# Substitutions in a nanobody directed at lysozyme

The target is lysozyme: MPPGELRMGDLGLDLIRHFEGFESEAYQDSVGVWTIGYGHTSNVRSGMVVTDGEAAQLLRGDVRDSAVAVQRRVEVPMLQQEFDALVSWTFNLGQGNLKASTLLKELNAGEHGKVPNEMRRWTRAGGEILDGLVRRRNSEANLWATGELKFDA

The starting nanobody, numbered sequentially like the target: QVQLQESGGGLVQAGGSLRLSCAASGTIFSEFETGWYRQAPGKERELVASILGRHMRFYADSVKGRFTISRDNAKNTVYLQMNSLKPEDTAVYYCAVRLLGWNIDPDEGSYWGQGTQVTVSS

Computed backbone of the complex, before any changes:
């Protein structure tokens, strides 16, 4: 399917929700930013409360820029599961990293089979491999390859 | 094309506070890993703090609980709030953006500002 016709599906959102954690009541993060749901910060105020369903809708909105970046940057057909995985990856790491990645170069050359390993290369922050990023990349790579969610311990 | 401008350095007494700022043009901080490094005389440059994605923040052990990294996406600016400063924090502090991830030589994958001096007197 052409990337421009794809939209973030439920599997991609479920993957993100697994790793981002849920807070029903507004709180201030470590730098004082008002936050609610699955890391949502726009128009959040003290005393706000959301249901899980409302937080999921906020997350769908928050992913939109990453979904648009994938639609714009990918020049080859994708499966829905591949789109969802890559949007999750892009949302976590930033669309600048998508633009600059070897992952994108290989994908646009038609090398869909190389993408899972390219995703797994992105496990470092601050120079250190983080177990949480390893697990998140593995789930994204598995969603890409198989269309199923799998979460390792 | 990528330009990073640090500000906010200076001389401060031990126990004091400073806030460093780094404004960027030619890149968007929220799209990459962005952070602060420091280099004291005779020492190698070391990571102080970084931010990746929406919320992921990392700190060197020597500054945990005293330093806080934050980012204002509207101003395309990253900050380092430095509290409870010690003479050992004296260094040139550099803003950096990491364009290519960590699987490549750290110096090759980053763009650096010119640095700002922080001096902590006893």
């Amino acid at each position: 399917m052409p990337p421009g016709e794809l939209r973030m599906g439920d599997l991609g959102l479920d993957l993100i929700r697994h790793f981002e954690g849920f807070e029903s009541e507004a709180y201030q993060d470590s730098v004082g930013v008002w936050t609610i749901g699955y890391g949502h910060t726009s128009n959040v105020r003290s005393g706000m409360v959301v249901t899980d369903g409302e937080a999921a809708q906020l997350l769908r909105g928050d992913v939109r820029d990453s979904a648009v970046a994938v639609q714009r940057r990918v020049e080859v057909p994708m499966l829905q599961q591949e789109f969802d995985a890559l949007v999750s990856w892009t949302f976590n790491l930033g669309q600048g990293n998508l633009k600059a990645s070897t992952l994108l170069k290989e994908l646009n050359a038609g090398e869909h089979g190389k993408v899972p390993n390219e995703m797994r290369r992105w496990t470092r922050a601050g120079g250190e491999i983080l177990d949480g990023l390893v697990r998140r990349r593995n789930s994204e790579a598995n969603l890409w390859a198989t269309g199923e969610l799998k979460f390792d311990a | 094309q990528v330009q990073l401008q640090e500000s906010g350095g200076g001389l401060v007494q031990a126990g004091g506070s400073l806030r460093l700022s780094c404004a960027a043009s030619g890149t968007i901080f929220s799209e990459f890993e962005t952070g602060w490094y420091r280099q004291a005389p005779g020492k190698e440059r070391e990571l102080v703090a970084s931010i990746l994605g929406r919320h992921m923040r990392f700190y060197a052990d020597s500054v945990k609980g005293r330093f806080t990294i934050s980012r204002d996406n509207a101003k395309n600016t990253v900050y380092l709030q430095m509290n409870s400063l010690k003479p050992e924090d004296t260094a040139v502090y550099y803003c950096a953006v990491r364009l290519l991830g960590w699987n490549i030589d750290p110096d090759e994958g980053s763009y650096w500002g010119q640095g700002t001096q922080v001096t902590v007197s006893s």

All structures and binding changes here are computed predictions, unconfirmed by measurement.

## 1. D105R

Binder Asp105, in CDR3, makes no stable contact with the target. D105R likely disfavors complex formation. Arg105 finds no partner either, although binder Asn103 now rests against target Arg121. The contacts do not explain the loss, and the starting design remains the running best.

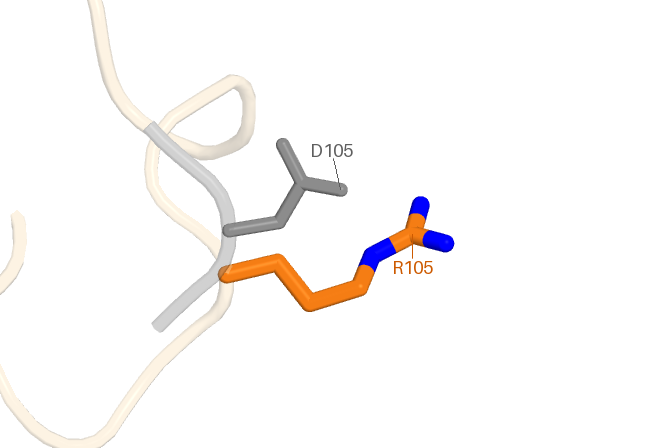
D105R, with no target residue near enough to draw; close-ups show old side chains in gray, new ones in orange and target residues in blue. These views use one predicted model apiece and draw its polar contacts as dashes; the discussion ignores those that don't recur across predictions.

## 2. R54V

Arg54, in CDR2, hydrogen-bonds to the backbone of target Tyr38 and Gly39 and lies against Gly39 and Phe91. The R54V variant is predicted to be a far worse binder than the running best. No reliable complex emerges. Valine presumably lacks both the reach and the hydrogen-bond donors this site needs.

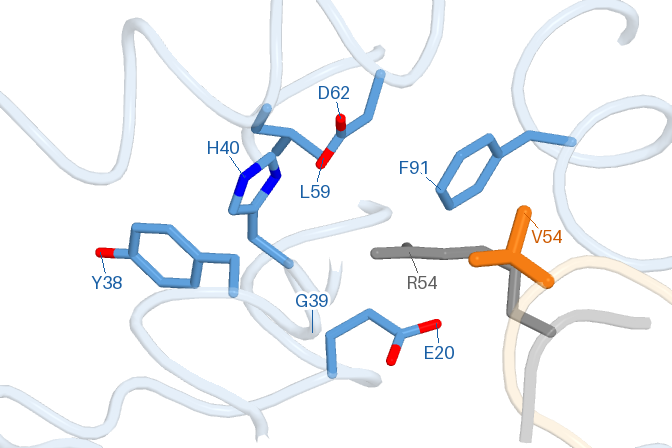
R54V with target Glu20, Tyr38, Gly39, Asp62 and Phe91.

## 3. R54K

The same arginine, with its bonds to the target's Tyr38 and Gly39 backbone, becomes lysine. In the running best, R54K shifts predicted binding sharply for the worse. Again the binder cannot be placed with confidence. Lysine keeps the charge and much of the length, so the site probably depends on the flat guanidinium group, which can donate hydrogen bonds in several directions.

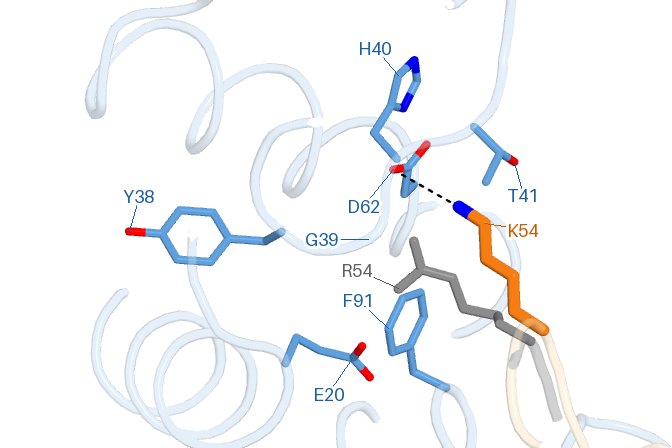
R54K with target Glu20, Tyr38, Gly39, Asp62 and Phe91.

## 4. L100G

Leu100, in CDR3, only grazes target Ala100 and Trp122. The L100G substitution enhances predicted affinity. Gly100 brushes target Asn97 and Trp122, and binder Asn103 settles against target Arg121. That last contact also appeared with D105R, so it is a weak explanation. More plausibly, glycine relieves crowding or frees the loop's backbone. L100G is carried forward.

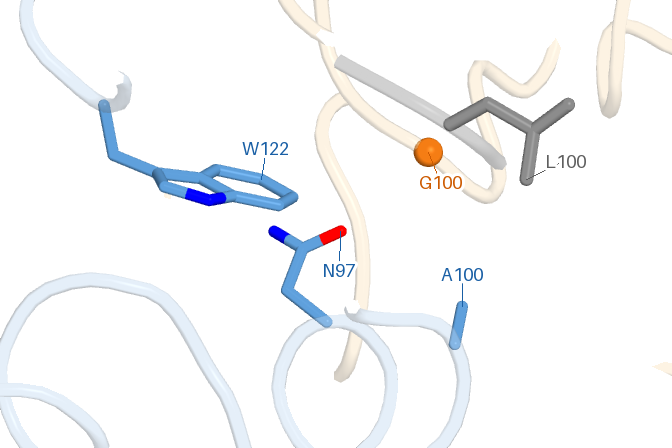
L100G with target Asn97, Ala100 and Trp122.

## 5. G101P

The neighboring CDR3 residue, Gly101, lightly touches target Asn97 and Trp122. With G101P, predicted affinity holds about steady. Pro101 packs against Trp122 and binder Arg54 gains a salt bridge to target Asp62, but binder Trp102 leaves target Arg124, Gly126 and Gly127. The gains and losses seem to cancel, and the running best keeps glycine.

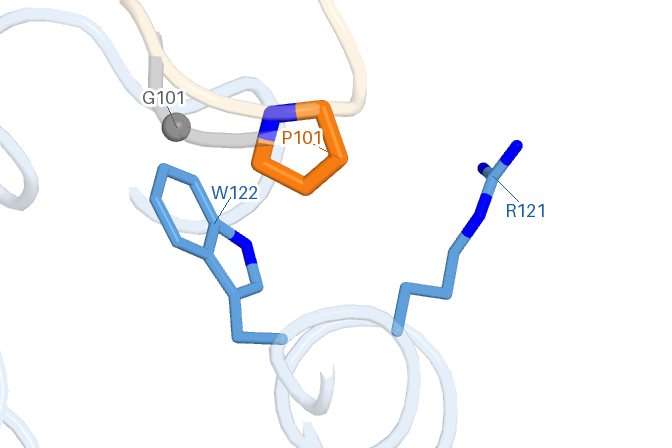
G101P with target Arg121 and Trp122, the old binder superposed on the new pose.

## 6. W102H

Trp102, in CDR3, lies across the target loop at Arg124, Gly126 and Gly127. W102H likely weakens the complex. His102 sits instead against target Arg121 and Trp122, hydrogen-bonding to the former, while binder Asn103 hydrogen-bonds to target Arg124. These new contacts apparently do not repay the loss of the broad indole surface, so tryptophan stays.

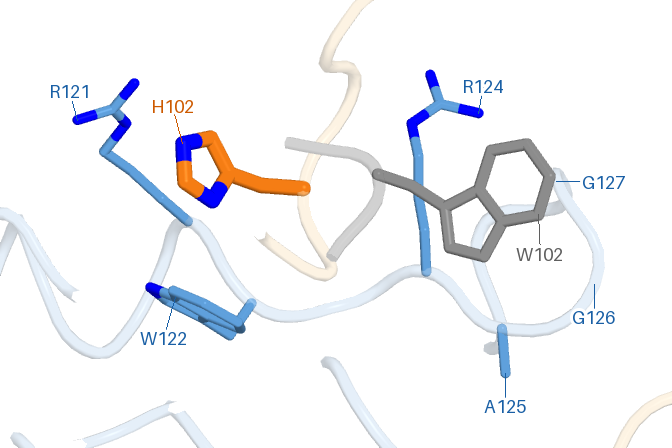
W102H with target Arg121, Trp122, Arg124, Gly126 and Gly127.

## 7. L99G

Leu99, in CDR3, makes only glancing contact with target Asn97 and Ala100. The L99G variant is expected to bind much more weakly than the running best. Gly99 has no lasting contact, and the loop rearranges: binder Trp102 trades target Arg124, Gly126 and Gly127 for Lys99, and binder Pro106 meets target Trp122. Leu99 may therefore support the shape of CDR3, a role its sparse target contacts would not reveal.

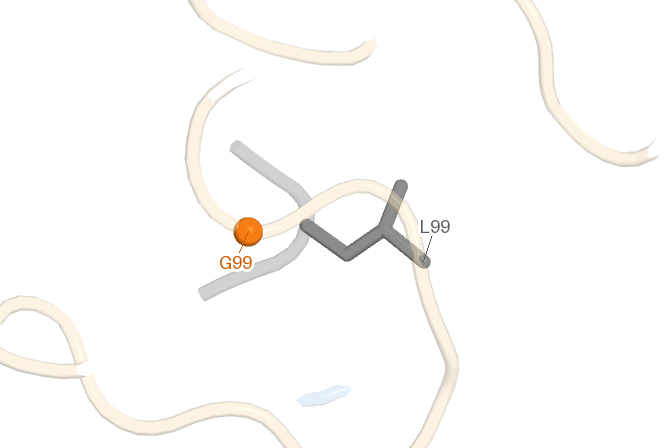
L99G, with no target residue near enough to draw.

## 8. F58T

Phe58, in CDR2, sits against target Ala125, Gly126 and Leu130. Placed in the running best, F58T shifts modelled binding favorably. Thr58 keeps Ala125 and Gly126 but gives up Leu130. Binder Met56 now reaches target Leu133, while binder Glu33 slips off Ala125. The smaller side chain may let CDR2 seat more comfortably. F58T joins L100G in the running best.

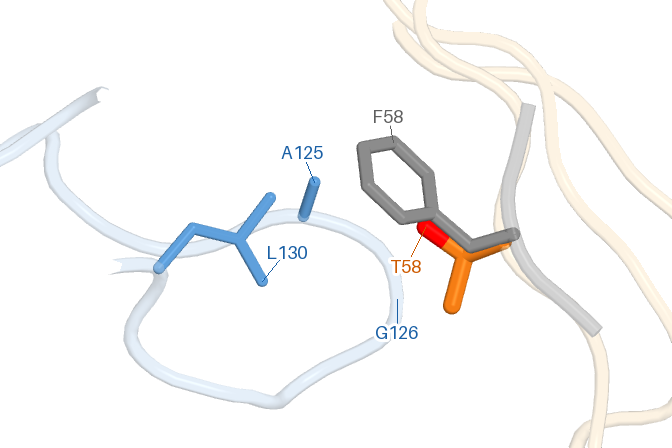
F58T with target Ala125, Gly126 and Leu130.

## 9. I104F

Ile104, in CDR3, has no persistent target contact. The I104F substitution reduces predicted affinity. Phe104 does reach target Arg124, but binder Trp102 loses target Gly126 and Gly127 and moves against Arg121. The added ring appears to displace the tryptophan without offering enough in return, so isoleucine is retained.

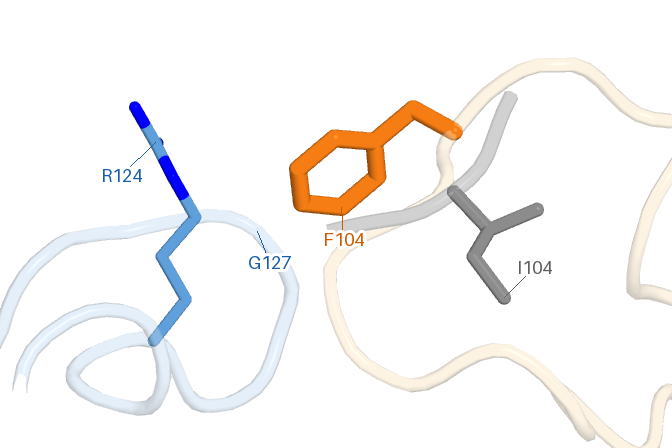
I104F with target Arg124 and Gly127, the old binder superposed on the new pose.

## 10. G100A

Gly100 in the running best skims target Asn97, Ala100 and Trp122. When it is changed by G100A, computed affinity falls. The alanine grazes only Trp122, and binder Glu33 regains its packing on target Ala125. Both leucine and alanine trail glycine here, which suggests that even a methyl group crowds the site or restricts a useful backbone conformation.

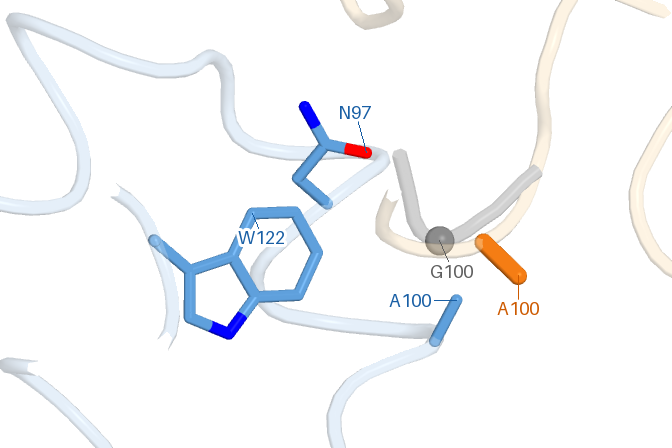
G100A with target Asn97, Ala100 and Trp122.

## 11. W102D

Binder Trp102 still covers target Arg124, Gly126 and Gly127. W102D likely leaves complex formation roughly unaffected. Asp102 gives up that packing and forms a salt bridge with target Arg121. A full charge pair may compensate where histidine's hydrogen bond could not, giving this position two ways to contribute. With no clear gain, the running best keeps tryptophan.

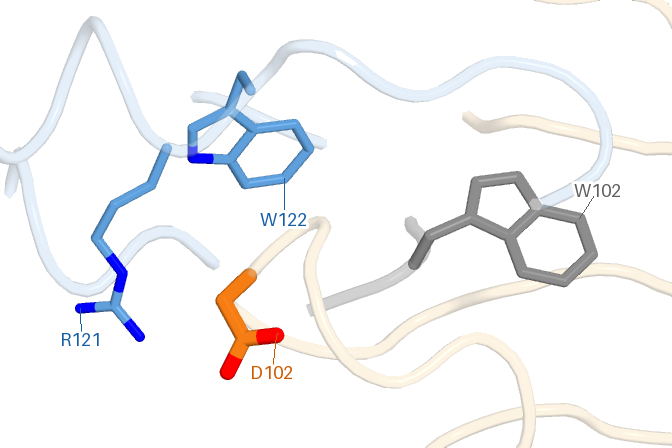
W102D with target Arg121 and Trp122, the old binder superposed on the new pose.

## 12. R57L

Arg57, in CDR2, forms a salt bridge with target Asp29 and leans on Val31. The R57L variant is modelled as a far poorer binder than the running best. Leu57 keeps the Val31 contact but cannot pair with Asp29. Binder Arg54 suffers too, losing its Tyr38 hydrogen bond, its Gly39 packing and a salt bridge to target Glu20 that is present in the running best. The Asp29 pairing probably helps hold this stretch of CDR2 in register.

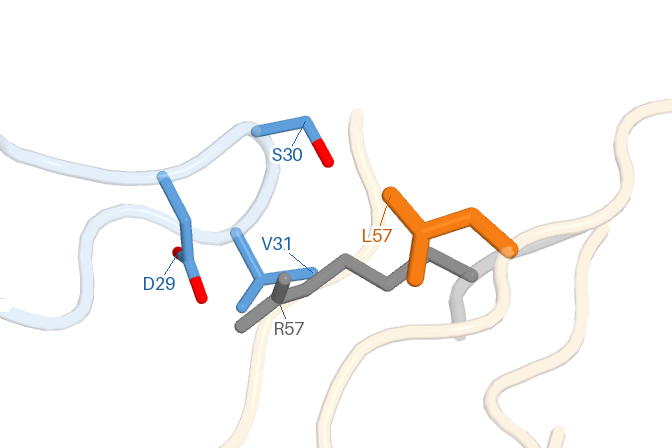
R57L with target Asp29, Ser30 and Val31.

## 13. F32N

Phe32, in CDR1, rests on target Gly96, in a helix. Introducing F32N into the running best is predicted to impair binding severely. Asn32 scarcely reaches Gly96 and Asn97, and binder Glu31 loses its backbone hydrogen bond to Asn97. Further away, binder Arg54 swaps target Glu20 for Asp62, and Glu33 replaces Thr58 against target Ala125. Glycine leaves the helix backbone exposed to a flat ring, and losing that fit may unsettle the wider interface.

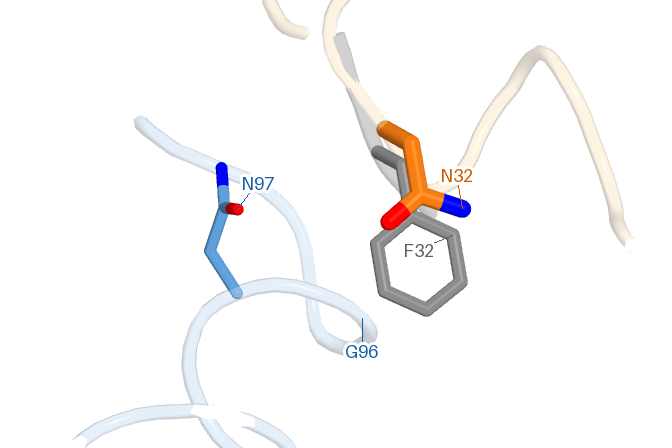
F32N with target Gly96 and Asn97.

## 14. R54Y

Binder Arg54 pairs with target Glu20, hydrogen-bonds to the Tyr38 and Gly39 backbone, and packs against Gly39 and Phe91. The R54Y substitution greatly reduces expected affinity. Tyr54 contacts target Asp62 and Phe91, hydrogen-bonding to the former and, backbone to backbone, to the latter. Meanwhile binder Leu52, Met56 and Arg57 come away from target Ala125, Asn92 and Val31, respectively. Like valine and lysine, tyrosine seems unable to reproduce arginine's combination of charge and multiple hydrogen bonds.

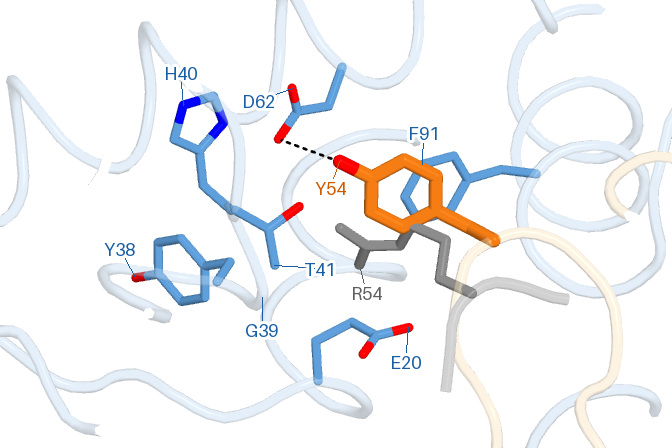
R54Y with target Glu20, Tyr38, Gly39, Asp62 and Phe91.

## 15. E33A

Glu33, in CDR1, hydrogen-bonds to the backbone of target Gly126. With E33A, predicted affinity drops steeply. No dependable pose is found, so the new contacts cannot be read. Alanine has no side-chain acceptor, and the lost bond may be an important tether to this target loop. Glutamate stays.

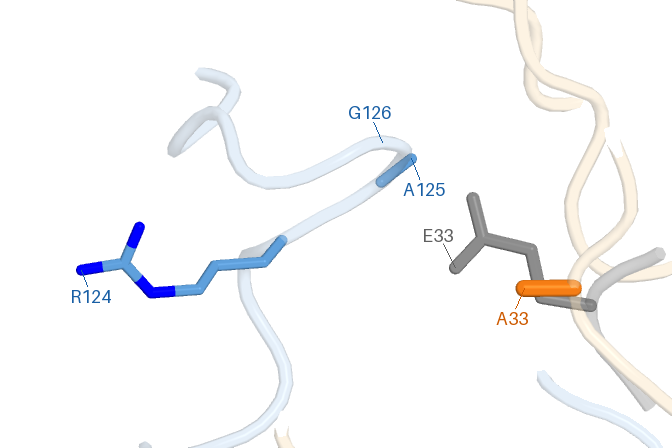
E33A with target Arg124, Ala125 and Gly126.

## What lysozyme wants from a binder

The best design overall is F58T/L100G, which has a confidently modelled interface and is predicted to bind far better than the starting nanobody.

Its sequence is: QVQLQESGGGLVQAGGSLRLSCAASGTIFSEFETGWYRQAPGKERELVASILGRHMRTYADSVKGRFTISRDNAKNTVYLQMNSLKPEDTAVYYCAVRLGGWNIDPDEGSYWGQGTQVTVSS

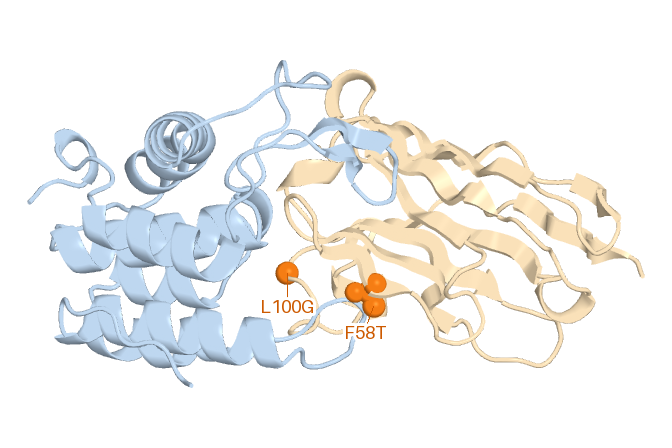
The final complex, with lysozyme in pale blue, the binder in pale orange and the positions changed by F58T/L100G as orange spheres.

The predictions favor two arginines in CDR2: Arg54 for target Glu20 and the Tyr38 and Gly39 backbone, and Arg57 for target Asp29. In CDR1 they favor an aromatic ring at position 32 over target Gly96, and glutamate at 33 to accept a hydrogen bond from the target's Gly126 backbone. Binder Glu31, Leu52, His55 and Met56, with framework Leu47, Thr68 and Ser70, complete the modelled interface but are untested.

Smaller residues are favored at two positions: threonine over phenylalanine at 58, and glycine over leucine or alanine at 100. Position 101 tolerates proline. Position 102 accepts either tryptophan across the target loop from Arg124 to Gly127 or aspartate paired with target Arg121, while histidine does less well.

The predictions argue against replacing Arg54, even with lysine, and against giving up the charge at 57, the ring at 32 or the carboxylate at 33. They also disfavor glycine at 99, phenylalanine at 104 and arginine at 105, so a CDR3 residue with little target contact is not necessarily free to change.